A phenylalanine set among glutamates and arginines marks the middle of a long helical site on the target, a DUF3782 domain-containing protein from Cyanobacteriota.

Target sequence: MTTTADDVWRLLAELAQAQKETERRFQETERILKEQSQETERGFQETERILKEQSQKTDRQIKQVNQQIGKLGNRLGEFVEWNLWNGKCVPPQ

Starting minibinder, 90 residues: MSPKTRRTIAMLTRFRAQIAAQQRELDRLRRELDRLIARVNELVAAGDPEQYDELASVIRSYLRTPAELHRFADQVEADAEENRREAAAV

Predicted starting complex, target first:
């Protein structure tokens, strides 16, 4: 069996063409993975937005509880003053 | 975390090490192609046909690398298609 220079050049052309197609497909593969990474990043940004909203809601709830504690303290103070002045210890309301 | 995000992270994690390996194989194939072209030019210029059978055998062996890279690309495309279908099913 005798391999010619033309045979070798044909095989090199086949390999070069295969390499070119493989590079095209690898570029497409990288594009697909980049799209998936960007979609993952958008998912993280949405999760962060949700967590920020929950944090703001929690802050409002803490303020509401602090306001109720303050109102309760005022009521307790009024109860103690009222009963000390009157000499009785009777629960208001 | 959403099930879609978990699946995407799993896909990216699985393919991350494979991407680096496939890039190395692409780079190797490019270098070997350049070297083989130079070698054939040398042998033709020297008029030395005794090496052509060996060169042909070596070139044929490198054709296996594109097949492996295409199988990796097929796997990525299939996983991405499944992710799109699951997202559309919401």
């Amino acid at each position: 069996m005798t391999t010619t220079a033309d045979d070798v050049w044909r095989l090199l052309a086949e390999l070069a063409q295969a390499q070119k197609e493989t590079e095209r497909r690898f570029q497409e593969t990288e594009r697909i993975l980049k799209e998936q990474s960007q979609e993952t990043e958008r998912g993280f940004q949405e999760t962060e937005r949700i967590l920020k909203e929950q944090s703001q809601k929690t802050d409002r709830q803490i303020k509401q509880v602090n306001q109720q504690i303050g109102k309760l303290g005022n009521r307790l103070g009024e109860f103690v003053e009222w009963n000390l002045w009157n000499g009785k210890c009777v629960p208001p309301q | 975390m959403s099930p879609k995000t978990r699946r995407t992270i799993a896909m990216l994690t699985r393919f991350r090490a494979q991407i680096a390996a496939q890039q190395r194989e692409l780079d190797r194939l490019r270098r070997e192609l350049d070297r083989l072209i130079a070698r054939v030019n040398e042998l033709v210029a020297a008029g030395d046909p005794e090496q052509y059978d060996e060169l042909a055998s070596v070139i044929r062996s490198y054709l296996r690398t594109p097949a492996e890279l295409h199988r990796f690309a097929d796997q990525v495309e299939a996983d991405a298609e499944e992710n799109r279908r699951e997202a559309a099913a919401v």

The binder lays two helices along the site, covering that phenylalanine, F26, its neighbour R25 and a hydrophobic stretch from V8 to L15. However plausible, all structures and binding effects described here are computed, not measured. Each variant is compared with the parent sequence, the best design up to that point.

With R60Y, in the binder's second helix, predicted affinity decreases. The arginine lies against target L11, whereas the tyrosine variant cannot be placed reliably on the target.

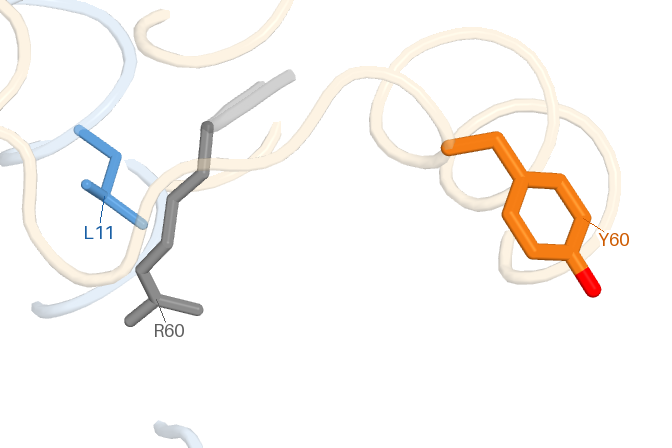
R60Y overlaid on the parent pose near target L11, with the old side chain gray, the new one orange and target residues blue. These views use one predicted model apiece and draw its polar contacts as dashes; the description keeps to bonds found in a majority of the models.

The pair Y52N and L63F is expected to give a weaker binder. Binder Y52 covers target T3, T4, A5 and V8, and L63 meets target E14 and L15. The variant has no dependable pose, and neither substitution can be blamed alone.

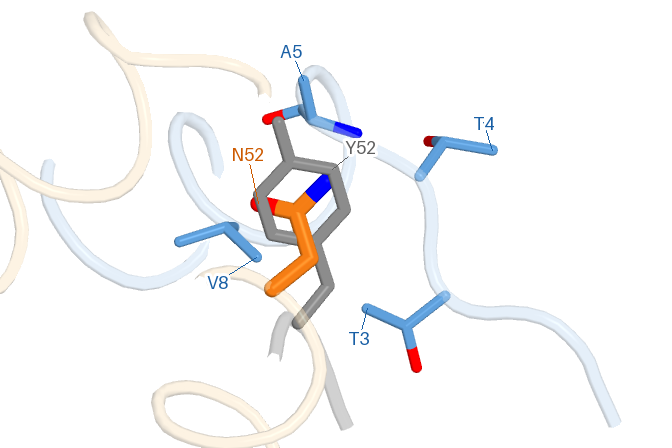
Y52N on the parent pose beside target T3, T4, A5 and V8.

When L26K accompanies L63F, predicted affinity rises sharply. The first-helix lysine keeps the leucine's contacts with target E23 and F26 and adds a salt bridge to E23. Binder F63 still meets target E14 and L15, and binder L55 now reaches V8. Charge pairing and a larger hydrophobic surface may both contribute, and both substitutions enter the parent sequence.

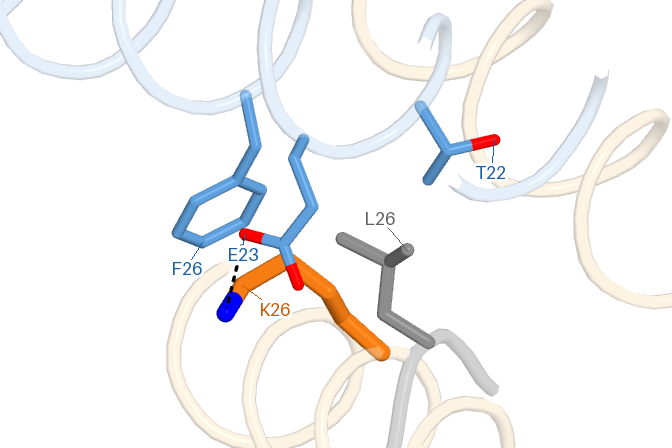
L26K with target T22, E23 and F26.

R60Y, repeated in this background, is predicted to be severely damaging. Contact with target L11 again gives way to an uncertain pose, suggesting that a rigid ring cannot replace the flexible, charged arginine.

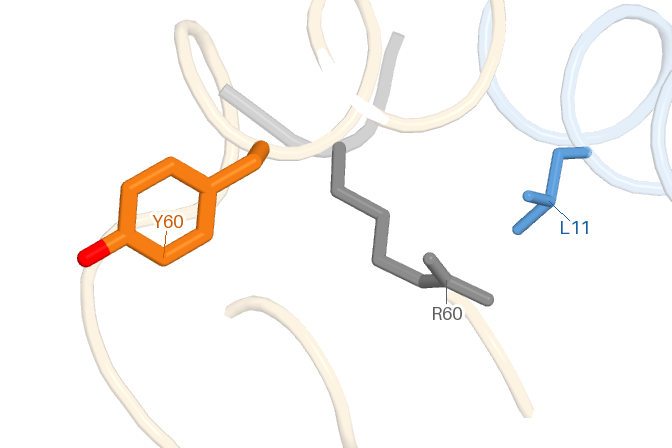
R60Y on the parent pose beside target L11.

N41R lowers predicted affinity greatly. The first-helix asparagine rests against target W9, where a long, charged arginine may fit poorly; no clear binding mode emerges.

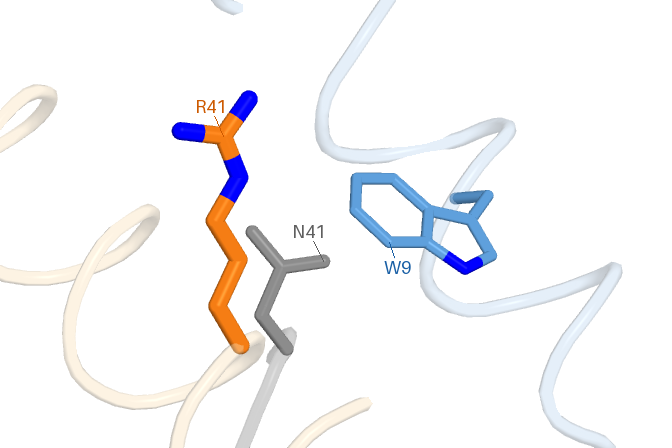
N41R on the parent pose beside target W9.

The H70D variant is expected to be a much weaker binder. The histidine lies against target E21 and R25. Aspartate offers less surface and could repel E21, although the complex is too uncertain to confirm this.

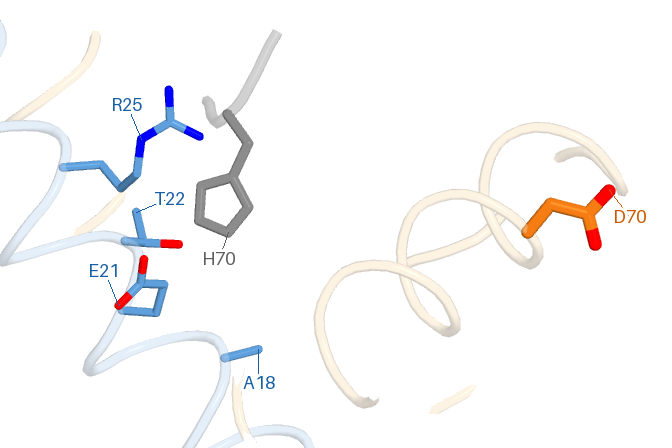
H70D on the parent pose near target A18, E21, T22 and R25.

With I9E, predicted affinity falls steeply. The isoleucine touches target T40, and a charge may be costly at this contact. The variant's placement is unresolved.

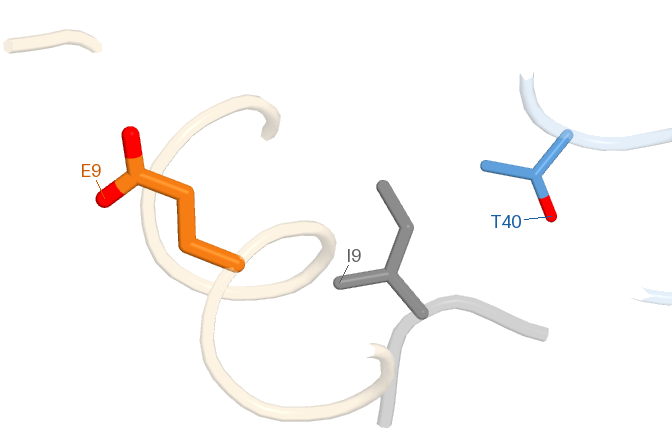
I9E on the parent pose beside target T40.

Combining R60Y with E77K is predicted to be highly damaging. In the parent sequence, R60 meets target L11 and E77 forms a salt bridge with target R25; the variant has no reliable pose. Lysine could repel R25, but R60Y alone already causes a large predicted loss.

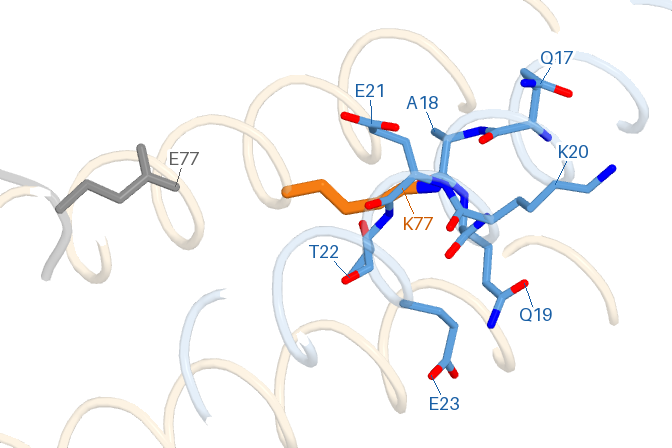
E77K on the parent pose, with target Q17 through E23.

D53N brings a large decrease in predicted affinity. The aspartate hydrogen-bonds to target T3, including its backbone. A neutral amide may accept those bonds less well, and no convincing complex is modelled.

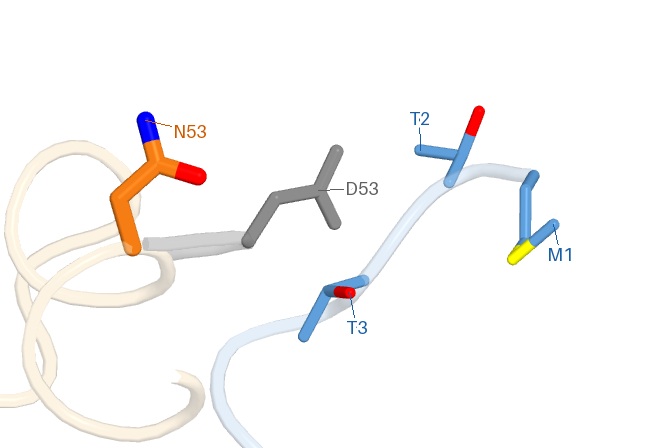
D53N on the parent pose near target M1, T2 and T3.

For T8H together with D53N, predicted affinity falls far below that of the parent sequence. Their positions originally contact target Q36 and T3, respectively, but the new contacts cannot be assigned. Since D53N alone behaves similarly, the histidine's effect is unknown.

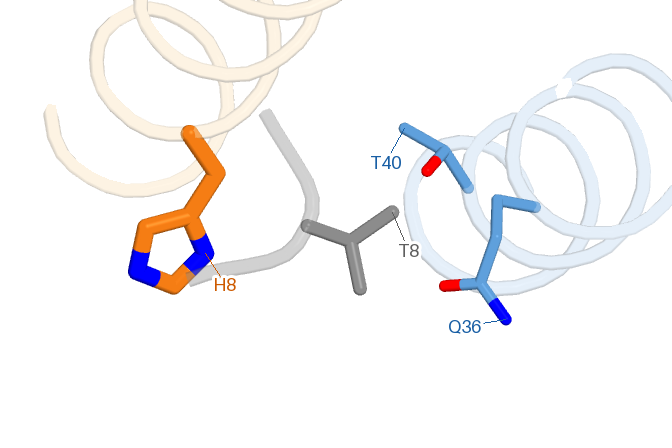
T8H on the parent pose near target Q36 and T40.

A73L is expected to weaken binding greatly. The alanine only grazes target R25 and T29. Leucine may need more room than is available, though its placement is uncertain.

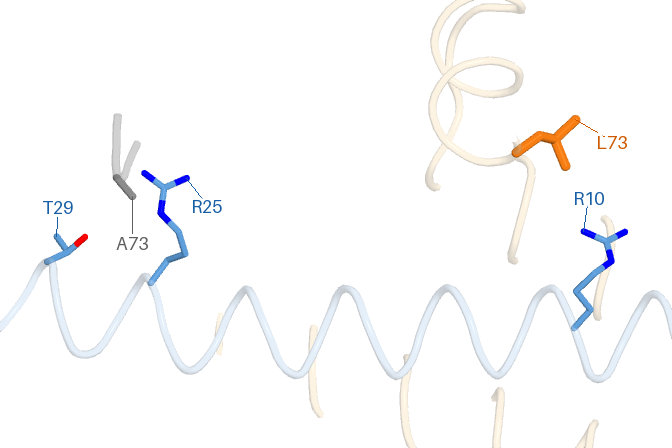
A73L on the parent pose, with target R10, R25 and T29.

With Y52F, predicted affinity increases. The ring keeps its contacts with target T3, T4, A5 and V8, so the hydroxyl appears dispensable. Elsewhere, binder A80 meets target Q36, and binder E77 meets I32 while approaching the like-charged E28. These mixed changes do not clearly explain the gain. F52 joins the parent sequence.

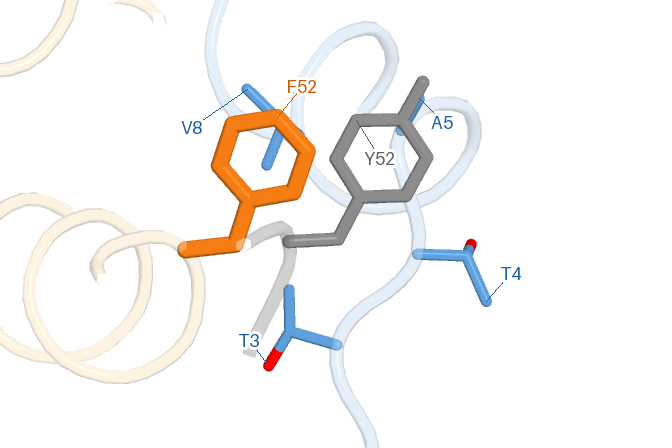
Y52F with target T3, T4, A5 and V8.

L69F is predicted to be strongly damaging. The leucine nestles against target T22, R25 and F26, whereas phenylalanine holds no consistent contact and the binder adopts a different pose. The ring is probably a poor fit for this space.

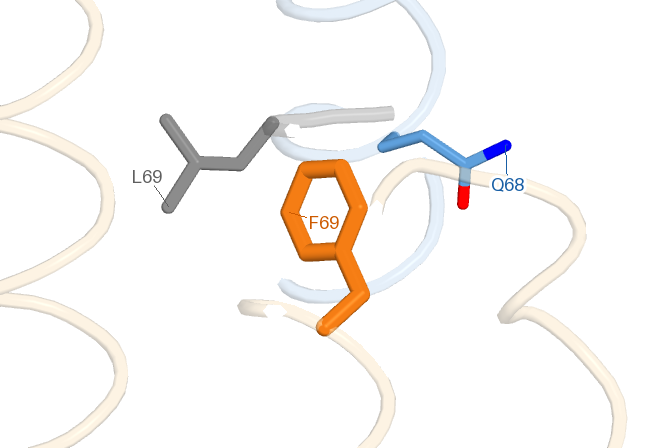
L69F with target Q68, the parent binder overlaid on the new pose.

Predicted affinity falls sharply with H70N. Histidine lies against target E21 and R25 and hydrogen-bonds to R25; asparagine bonds to T22 and makes a backbone hydrogen bond with R25. The pose shifts, and the first helix gains contacts with target Q19, F26 and S37 but loses those with T47 and L51. Taken with H70D, this suggests that the ring supplies a fit that smaller polar groups lack.

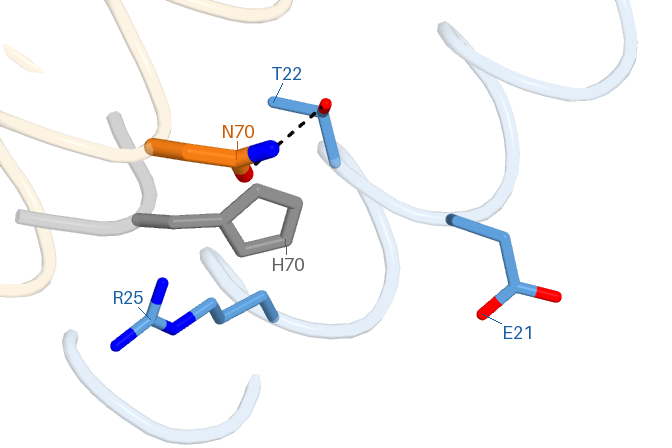
H70N with target E21, T22 and R25.

P66Q is predicted to be advantageous. Proline simply touches target T22, while glutamine hydrogen-bonds to T22 and to the backbone of A18, against which it also rests. Binder R30 gains a salt bridge with target E30. The added bonds, and perhaps the removal of a proline from the second helix, may explain the gain. Q66 is carried forward.

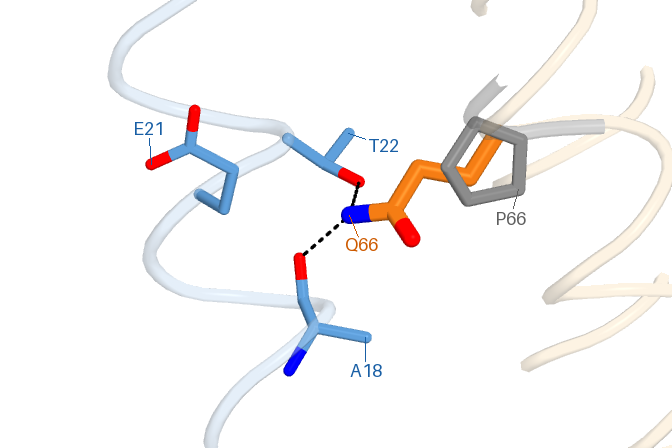
P66Q with target A18, E21 and T22.

The reversion K26L is expected to give a far weaker binder. By now the lysine lies along target F26, E30 and L33, with its salt bridge directed to E30. Leucine, in a different pose, contacts target T22 and F26 and makes a backbone hydrogen bond with Q19. This single substitution supports a role for the lysine, probably in aligning the helices through charge pairing.

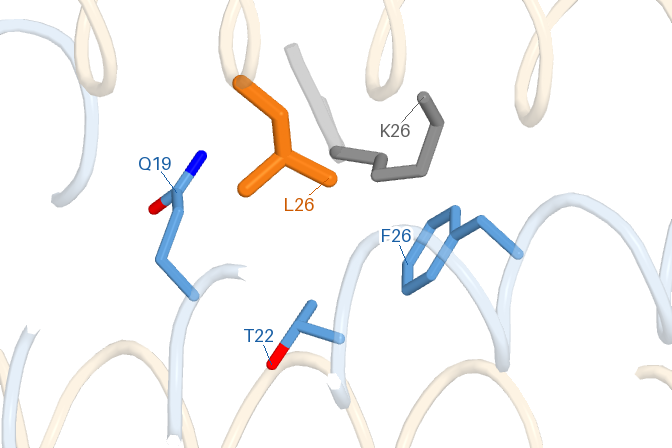
K26L with target Q19, T22 and F26, the parent binder overlaid on the new pose.

With L69S and R84W, predicted affinity decreases greatly. Serine only brushes target F26, where leucine meets T22, R25 and F26. Tryptophan rests on target Q36 and E39 but forfeits the arginine's salt bridges to E35 and E39. The pose shifts, trading first-helix contacts at target T47 and L51 for others at Q36, E41 and F44. Either substitution could be responsible.

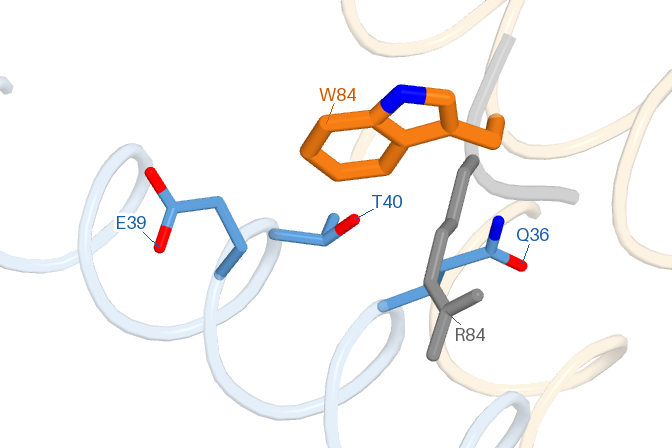
R84W with target Q36, E39 and T40, the parent binder overlaid on the new pose.

The best design carries L26K, Y52F, L63F and P66Q. Its interface is modelled with confidence, and it is expected to be a much stronger binder than the starting design.

Final sequence: MSPKTRRTIAMLTRFRAQIAAQQREKDRLRRELDRLIARVNELVAAGDPEQFDELASVIRSYFRTQAELHRFADQVEADAEENRREAAAV

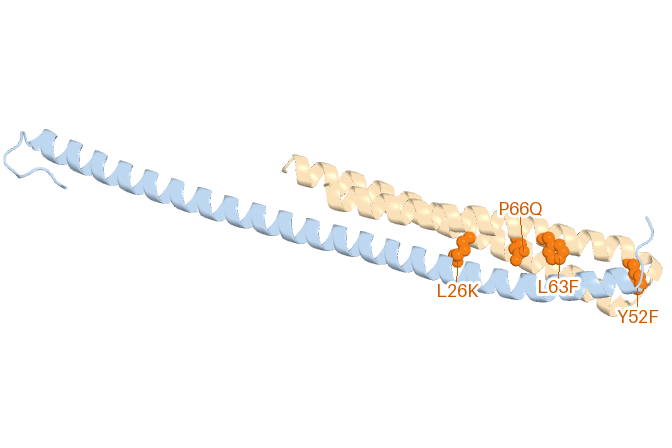
The final complex, with the target pale blue, the binder pale orange and side chains that differ from the start as orange spheres.

The predictions favor a binder that follows the changing chemistry of this long site. The target's hydrophobic N-terminal stretch is covered by nonpolar side chains, including binder F52, L55, I59 and F63, although F63 is never tested alone. Beside them, an aspartate at 53 secures target T3. At the centre, around target A18 to F26, the preferred residues are a hydrogen-bonding glutamine at 66, a medium-sized aliphatic leucine at 69 and a histidine at 70. Farther along, the target's glutamates meet positive charges: binder K26 and R30 pair with E30, and R84 with E35 and E39, with the most direct evidence supporting K26.

The predictions disfavor extra bulk at binder positions 41, 69 and 73, tyrosine at 60, acidic residues at 9 and 70, and removal of the charge at 26 or 53. Even a substitution that makes new contacts can lower predicted affinity, as seen in the variants whose helices move from their alignment along the target.